Substitutions in a helical minibinder designed against Cmr5

The target is the bacterial CRISPR-associated protein Cmr5.

Target sequence: MKKRIENYIEKAIKLIEEDLSNKKIESLSSAFNGYISSFGAALIQSDLKIAVALFENKKSSKKADSTYLMNLILRLIDENAEEDMLLKYIINSDENEKALKNKIKDAAIAVKLAIRTFDLKDE

Starting binder sequence: NNSEEDERYLELLIRAAMRLIRRIMRNARERGGFTDEERALLQFLRPELPMLRAEREAAREQSQ

A model of the two together, with the target as the first chain:
């Protein structure tokens, strides 16, 4: 397994534990499994900004909030980020877009794996 | 005005979602089936499109 993904898994587990403990989220929805797989497919098949924008639509009627997953990814790729939205971070970044997309892909894989270590709430 | 910007943004998202769906359908036809990830993305997009269209219409009404 890629070293970056291993590091991201460890950090993602810790962040989710903190978010649950601090009530940033009430529970980890089982819908997140589908959402993170969907985001992975969107990254492969579309532009980075487009994929992120689709998953950060605050007015969605989705059962669980996919923007949480995007915020989690942001915190994995840059723990010191001033932005709270991944799309804004991408827009403001001077990093090469391909390199940034690869980090975001690795973070999404890590989130998918980290979620499996938790009890999920059926939606 | 904010309603016109919202309408434009929603239109971009709708077009992007439609483009993704068309690409998935094309790739699945050529391959002979959907991957599990493609199926998950279609399931994600299925309720999103009507909601995005409804929000776009609401934004149009606000801008008159």
């Amino acid at each position: 397994m890629k070293k970056r993904i291993e590091n991201y898994i460890e950090k993602a587990i810790k962040l989710i534990e903190e978010d649950l403990s601090n009530k940033k989220i009430e529970s980890l929805s089982s819908a997140f499994n589908g959402y993170i797989s969907s985001f992975g497919a969107a990254l492969i098949q579309s532009d980075l900004k487009i994929a992120v924008a689709l998953f950060e639509n605050k007015k969605s009627s989705k059962k669980a909030d996919s923007t949480y997953l995007m915020n989690l990814i942001l915190r994995l790729i840059d723990e010191n980020a001033e932005e709270d939205m991944l799309l804004k971070y991408i827009i403001n970044s001077d990093e090469n877009e391909k390199a940034l997309k690869n980090k975001i892909k690795d973070a999404a894989i890590a989130v998918k794996l980290a979620i499996r270590t938790f009890d999920l709430k059926d939606e | 005005n904010n309603s016109e910007e919202d309408e434009r943004y929603l239109e971009l998202l709708i077009r992007a979602a439609m483009r993704l769906i068309r690409r998935i359908m094309r790739n699945a036809r050529e391959r002979g089936g959907f991957t599990d990830e493609e199926r998950a993305l279609l399931q994600f997009l299925r309720p999103e499109l009507p909601m995005l269209r409804a929000e776009r219409e609401a934004a149009r009404e606000q801008s008159q």

All structures and binding outcomes described here are computational predictions, not experimental measurements.

The first candidate, I24T, ranks higher than the starting design. Ile24, in the binder's first helix, only grazes target Gln45, whereas threonine hydrogen-bonds to it through both side chain and backbone. Binder Asn27 also gains a bond to Gln45, and binder Leu20 now packs against target Ala42. A small polar residue seems to suit the neighborhood of this amide, and the candidate becomes the working design.

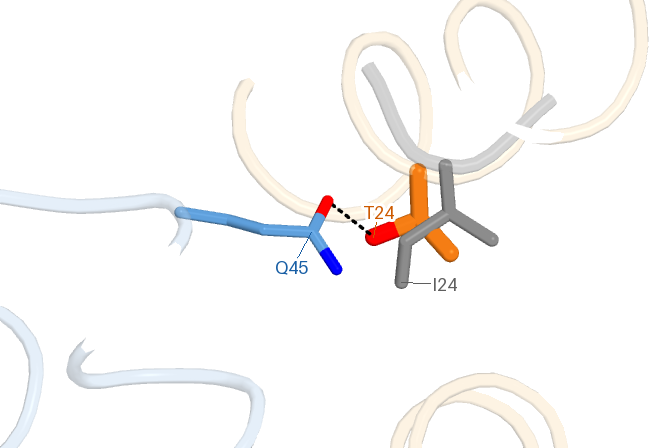
I24T beside target Gln45, with the old side chain in gray, the new one in orange and target residues in blue. In every panel, a dashed line is a polar contact in that particular model; the text counts only contacts that most of the models share.

M25R/E55Q is superior by the score and is carried forward. Position 25, in the first helix, has no lasting target contact as either residue. In the second helix, Gln55 keeps the glutamate's hydrogen bond to target Asn57 but loses its contacts with Lys59 and the Ser60 backbone. Binder Ala40 gains packing on target Gly34, while Asn27 releases Gln45. These contacts do not explain the gain, and neither substitution can be credited alone.

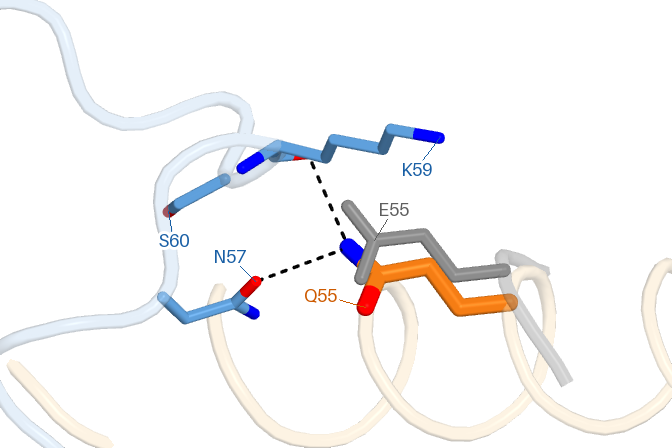
E55Q with target Asn57, Lys59 and Ser60.

A40L leaves the ranking essentially unchanged and is not kept. In the second helix, Ala40 lies against target Gly34, Ser37 and Ser38. Leucine retains the Gly34 contact and the backbone hydrogen bond to Ser38 but gives up packing on the serines, and bonds to target Gln45 are reshuffled. The added bulk brings no evident benefit.

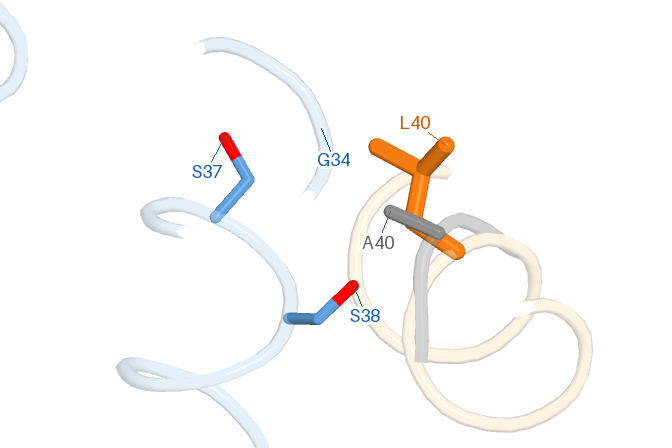
A40L with target Gly34, Ser37 and Ser38.

The calculation strongly disfavors F44L/L52P, which is discarded. Binder Phe44 rests against target Tyr35, Ser38 and Phe55, while Leu52 only brushes Leu54 and Asn57. The candidate has no reliably predicted placement on the target. Losing the aromatic ring could weaken packing, and proline could disrupt the second helix, but the two effects cannot be separated.

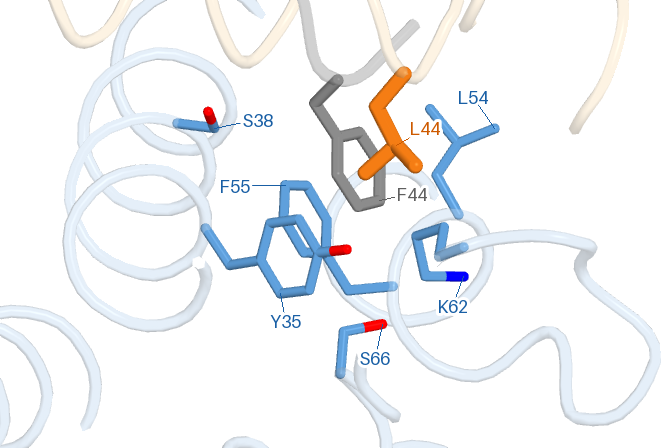
F44L, overlaid on the working design's pose, with target Tyr35, Ser38, Phe55 and their neighbors.

E61A makes no appreciable difference to the score. Neither residue at this position, late in the second helix, engages the target consistently. Binder Ala40 loses its contact with target Gly34, apparently at little cost, and the working design stands.

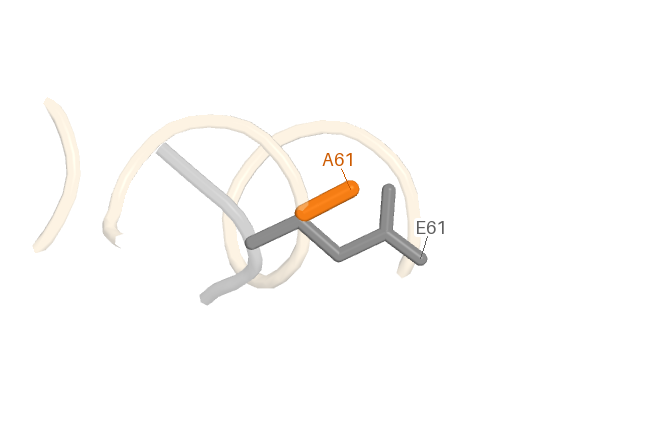
E61A, with no target residue near enough to be drawn.

For E37I the predicted effect is strongly negative. Glu37, in the binder's second helix, forms a salt bridge with target Lys112, and with isoleucine the binding arrangement becomes uncertain. A hydrocarbon side chain cannot pair with lysine's positive charge, which suggests that the bridge is an important anchor. Glutamate stays.

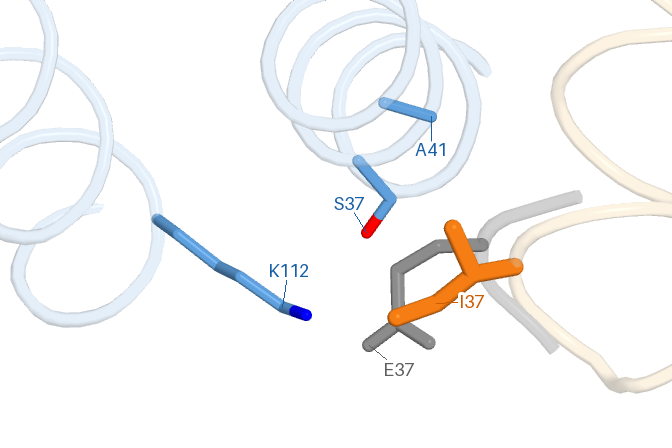
E37I with target Ser37, Ala41 and Lys112.

L41M ranks far lower and is dropped. Binder Leu41, in the second helix, packs on target Ser38, Ala41 and Ala42 and bonds to Ser38 through the backbone. With methionine, no dependable complex emerges. Since both residues are hydrophobic, the likely issue is shape: branched leucine may fit this patch of small side chains better than a longer, flexible chain does.

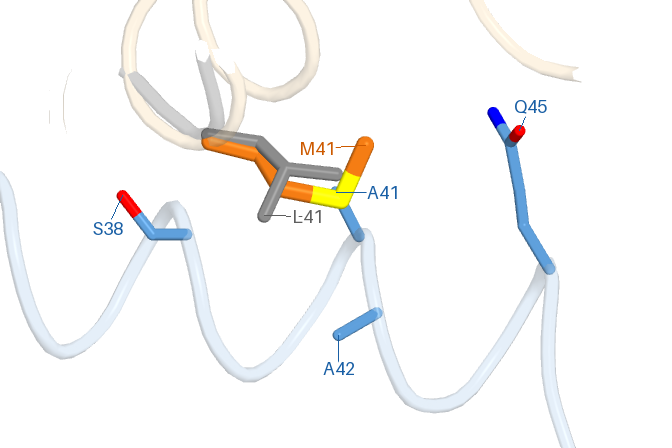
L41M with target Ser38, Ala41, Ala42 and Gln45.

E37N/L41K is markedly inferior by the score and is also set aside. Asparagine removes the charge that pairs with target Lys112, while lysine puts a charge where leucine covered target Ala41 and Ala42. The model cannot place this binder with confidence, and either substitution might be responsible.

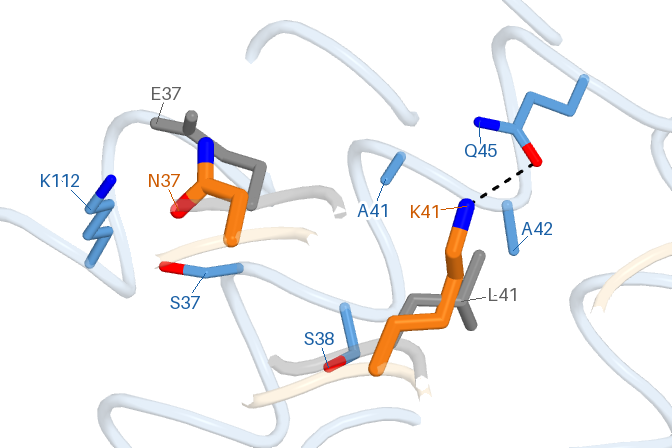
E37N/L41K with target Ser37, Ser38, Ala41, Ala42, Gln45 and Lys112.

The calculation heavily disfavors L13Y/E37N, so it is not adopted. Leu13, in the first helix, packs against target Ala53 and Leu54, and the candidate's position on the target is unresolved. Tyrosine may be too large here, but the simultaneous loss of binder Glu37's charge could account for the result by itself.

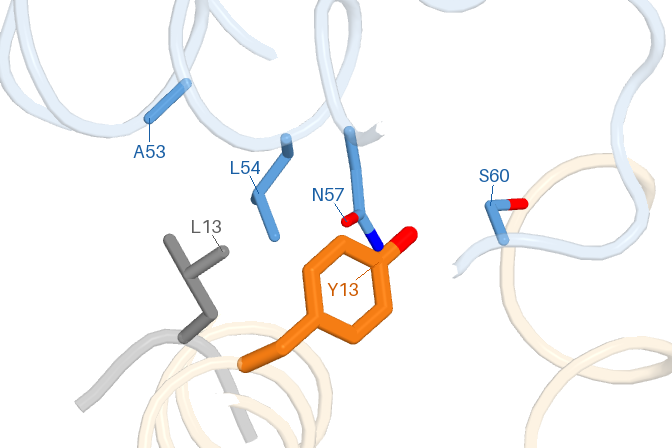
L13Y with target Ala53, Leu54, Asn57 and Ser60.

A17F scores far below the working design and is rejected. Ala17, in the first helix, makes only marginal contact with target Leu54, yet phenylalanine leaves no trustworthy pose. The ring probably lacks room, either against the target or within the binder. A lightly touching residue is not necessarily beside an empty pocket.

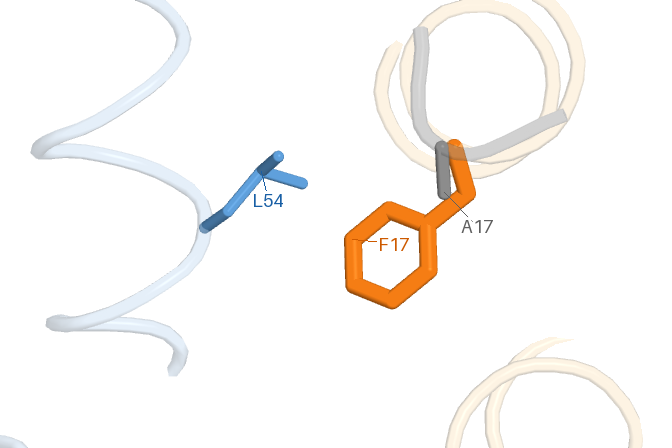
A17F beside target Leu54.

The predicted effect of E57A is neutral. Neither glutamate nor alanine at this second-helix position holds a contact with the target, consistent with the charge being dispensable. The working design is unchanged.

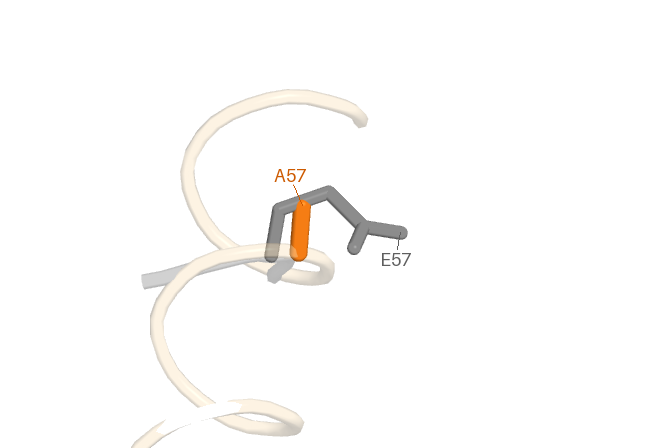
E57A, with no target residue within drawing range.

D6E/A16S is favored by the calculation and becomes the working design. Both positions lie in the first helix. Asp6 has no persistent target contact, whereas the longer glutamate just reaches target Lys59. Ser16 packs on target Ile50 as alanine did, and binder Leu12 now joins it. The added packing or the approach of opposite charges may help, though their shares are unknown.

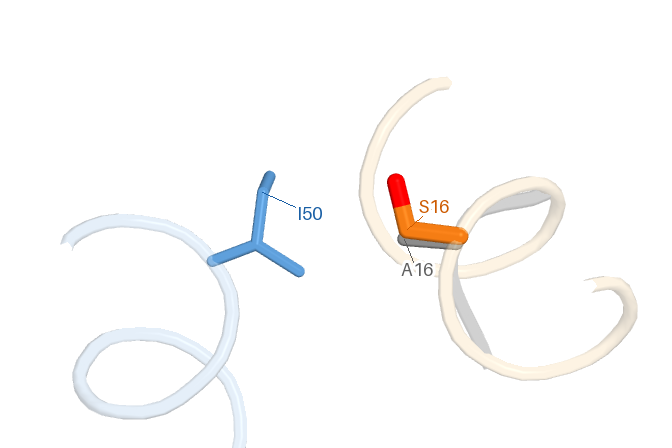
A16S beside target Ile50.

E6Q/L52F ranks about level and is not retained. Binder Gln6 loses the faint contact with target Lys59, while Phe52 packs on target Leu54 and Asn57, which leucine only skimmed. Binder Glu48 gains packing on Lys62, and Gln55 loses packing it had regained on Lys59. These changes may offset one another, or each may matter little.

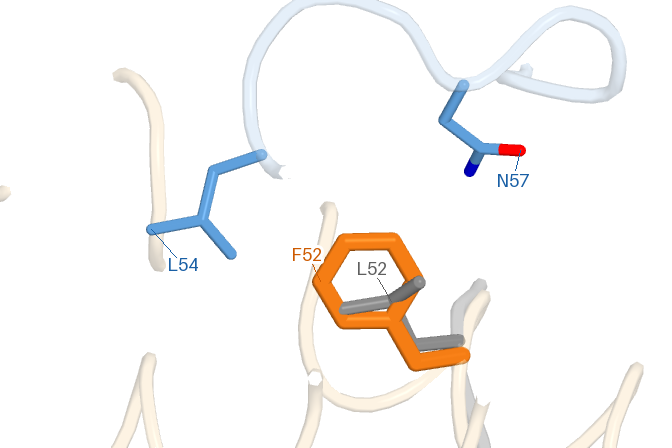
L52F with target Leu54 and Asn57.

E38Q has a positive predicted effect and is carried forward. Glu38, in the second helix, scarcely meets target Gln45, but glutamine hydrogen-bonds to it. An amide can both donate and accept hydrogen bonds, which plausibly makes it the better partner for another amide. Binder Glu6 also forms a salt bridge with target Lys59 in this model.

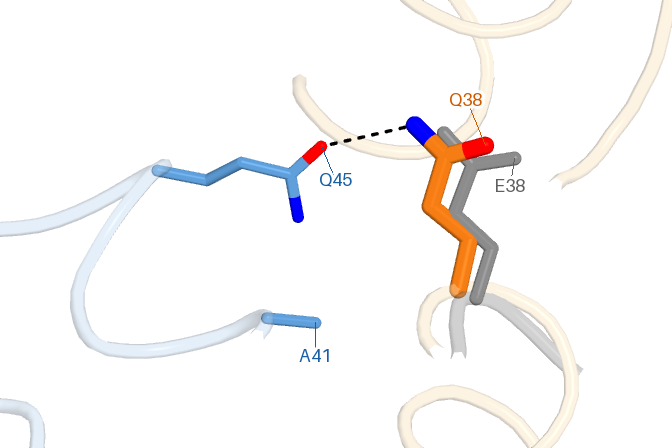
E38Q with target Ala41 and Gln45.

E6Y/L41V ranks much lower and is abandoned. Tyrosine loses the salt bridge to target Lys59. The shorter valine only grazes target Ser38, Ala42 and Gln45, without leucine's packing or backbone bond. Binder Gln38 also releases Gln45, although Met51 gains contact with Lys59. Since position 6 accepted glutamine earlier, valine is the likelier cause, again suggesting that position 41 needs leucine's shape.

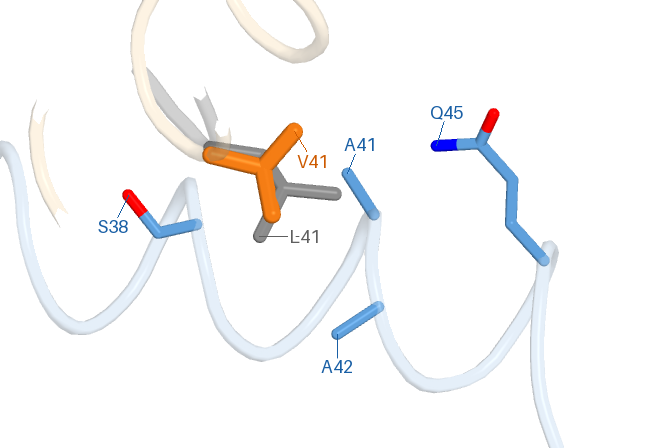
L41V with target Ser38, Ala41, Ala42 and Gln45.

F34L/E48L is superior by the score and becomes the working design. Position 34, in the binder's loop, makes no sustained target contact either way. In the second helix, Glu48 hydrogen-bonds to target Asn57 and Ser60 and pairs with Lys62; leucine trades all this for packing on target Leu54. Covering a hydrophobic side chain may be worth more than polar bonds that compete with water, although the loop substitution could also contribute.

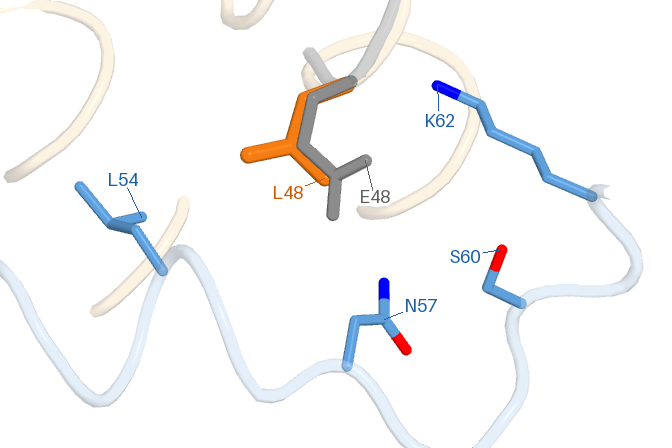
E48L with target Leu54, Asn57, Ser60 and Lys62.

The predicted effect of L20E/E37Q is sharply negative, and the pair is not kept. In the first helix, Leu20 packs on target Ala42 and Gln45, whereas glutamate hydrogen-bonds to Gln45 and Ser46. Binder Gln37 loses the Lys112 salt bridge and only brushes target Ser37, Gly40 and Ala41. Binder Asn27, which had recovered its bond to Gln45, loses it, as does Gln38. The new bonds apparently cannot repay these losses, which cannot be assigned to one substitution.

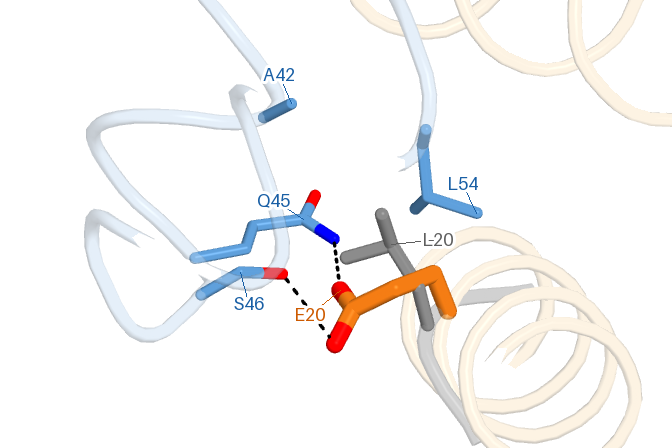
L20E with target Ala42, Gln45, Ser46 and Leu54.

A54E/S63M scores much like the working design and is not adopted. Both positions lie in the second helix and have no stable target contact before or after, which fits the lack of effect.

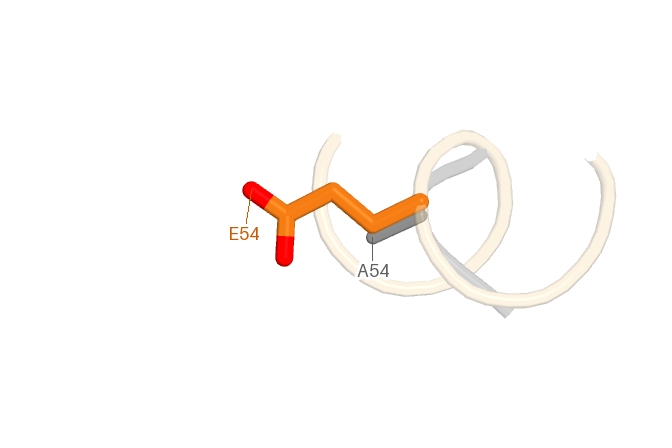
A54E, with no target residue close enough to show.

The best design overall is therefore the one reached with F34L/E48L, carrying D6E/A16S/I24T/M25R/F34L/E38Q/E48L/E55Q. It ranks far higher than the start, and its interface is predicted with confidence.

Final binder sequence: NNSEEEERYLELLIRSAMRLIRRTRRNARERGGLTDEQRALLQFLRPLLPMLRAQREAAREQSQ

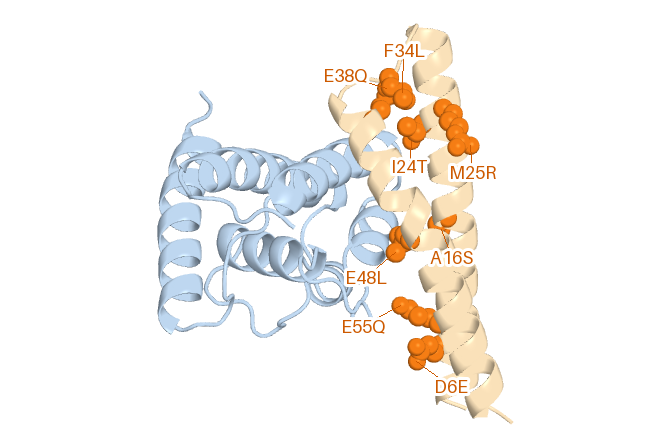
The final complex, with the target in pale blue, the binder in pale orange and side chains that differ from the start as orange spheres.

For this target, the predictions favor a hydrophobic center flanked by specific polar partners. Binder Leu41 covers target Ser38, Ala41 and Ala42, and binder Phe44 meets target Tyr35 and Phe55. Leucines at binder positions 13 and 48 lie against target Leu54, and another at position 20 against Ala42, although Phe44 and these three leucines were never tested singly. Glutamate is favored at position 37, opposite target Lys112, and neutral hydrogen-bonding residues, notably Thr24 and Gln38, around target Gln45. Binder Glu6 and Gln55 add peripheral contacts with target Lys59 and Asn57.

The predictions argue against removing the charge at binder position 37, replacing Leu41 even with another hydrophobic residue, or putting a bulky ring at position 17. Proline within the second helix and a charge at position 20 are also suspect, though each appeared only in a pair. The substitutions tried at the non-contacting positions 54, 57, 61 and 63 offer no predicted gain.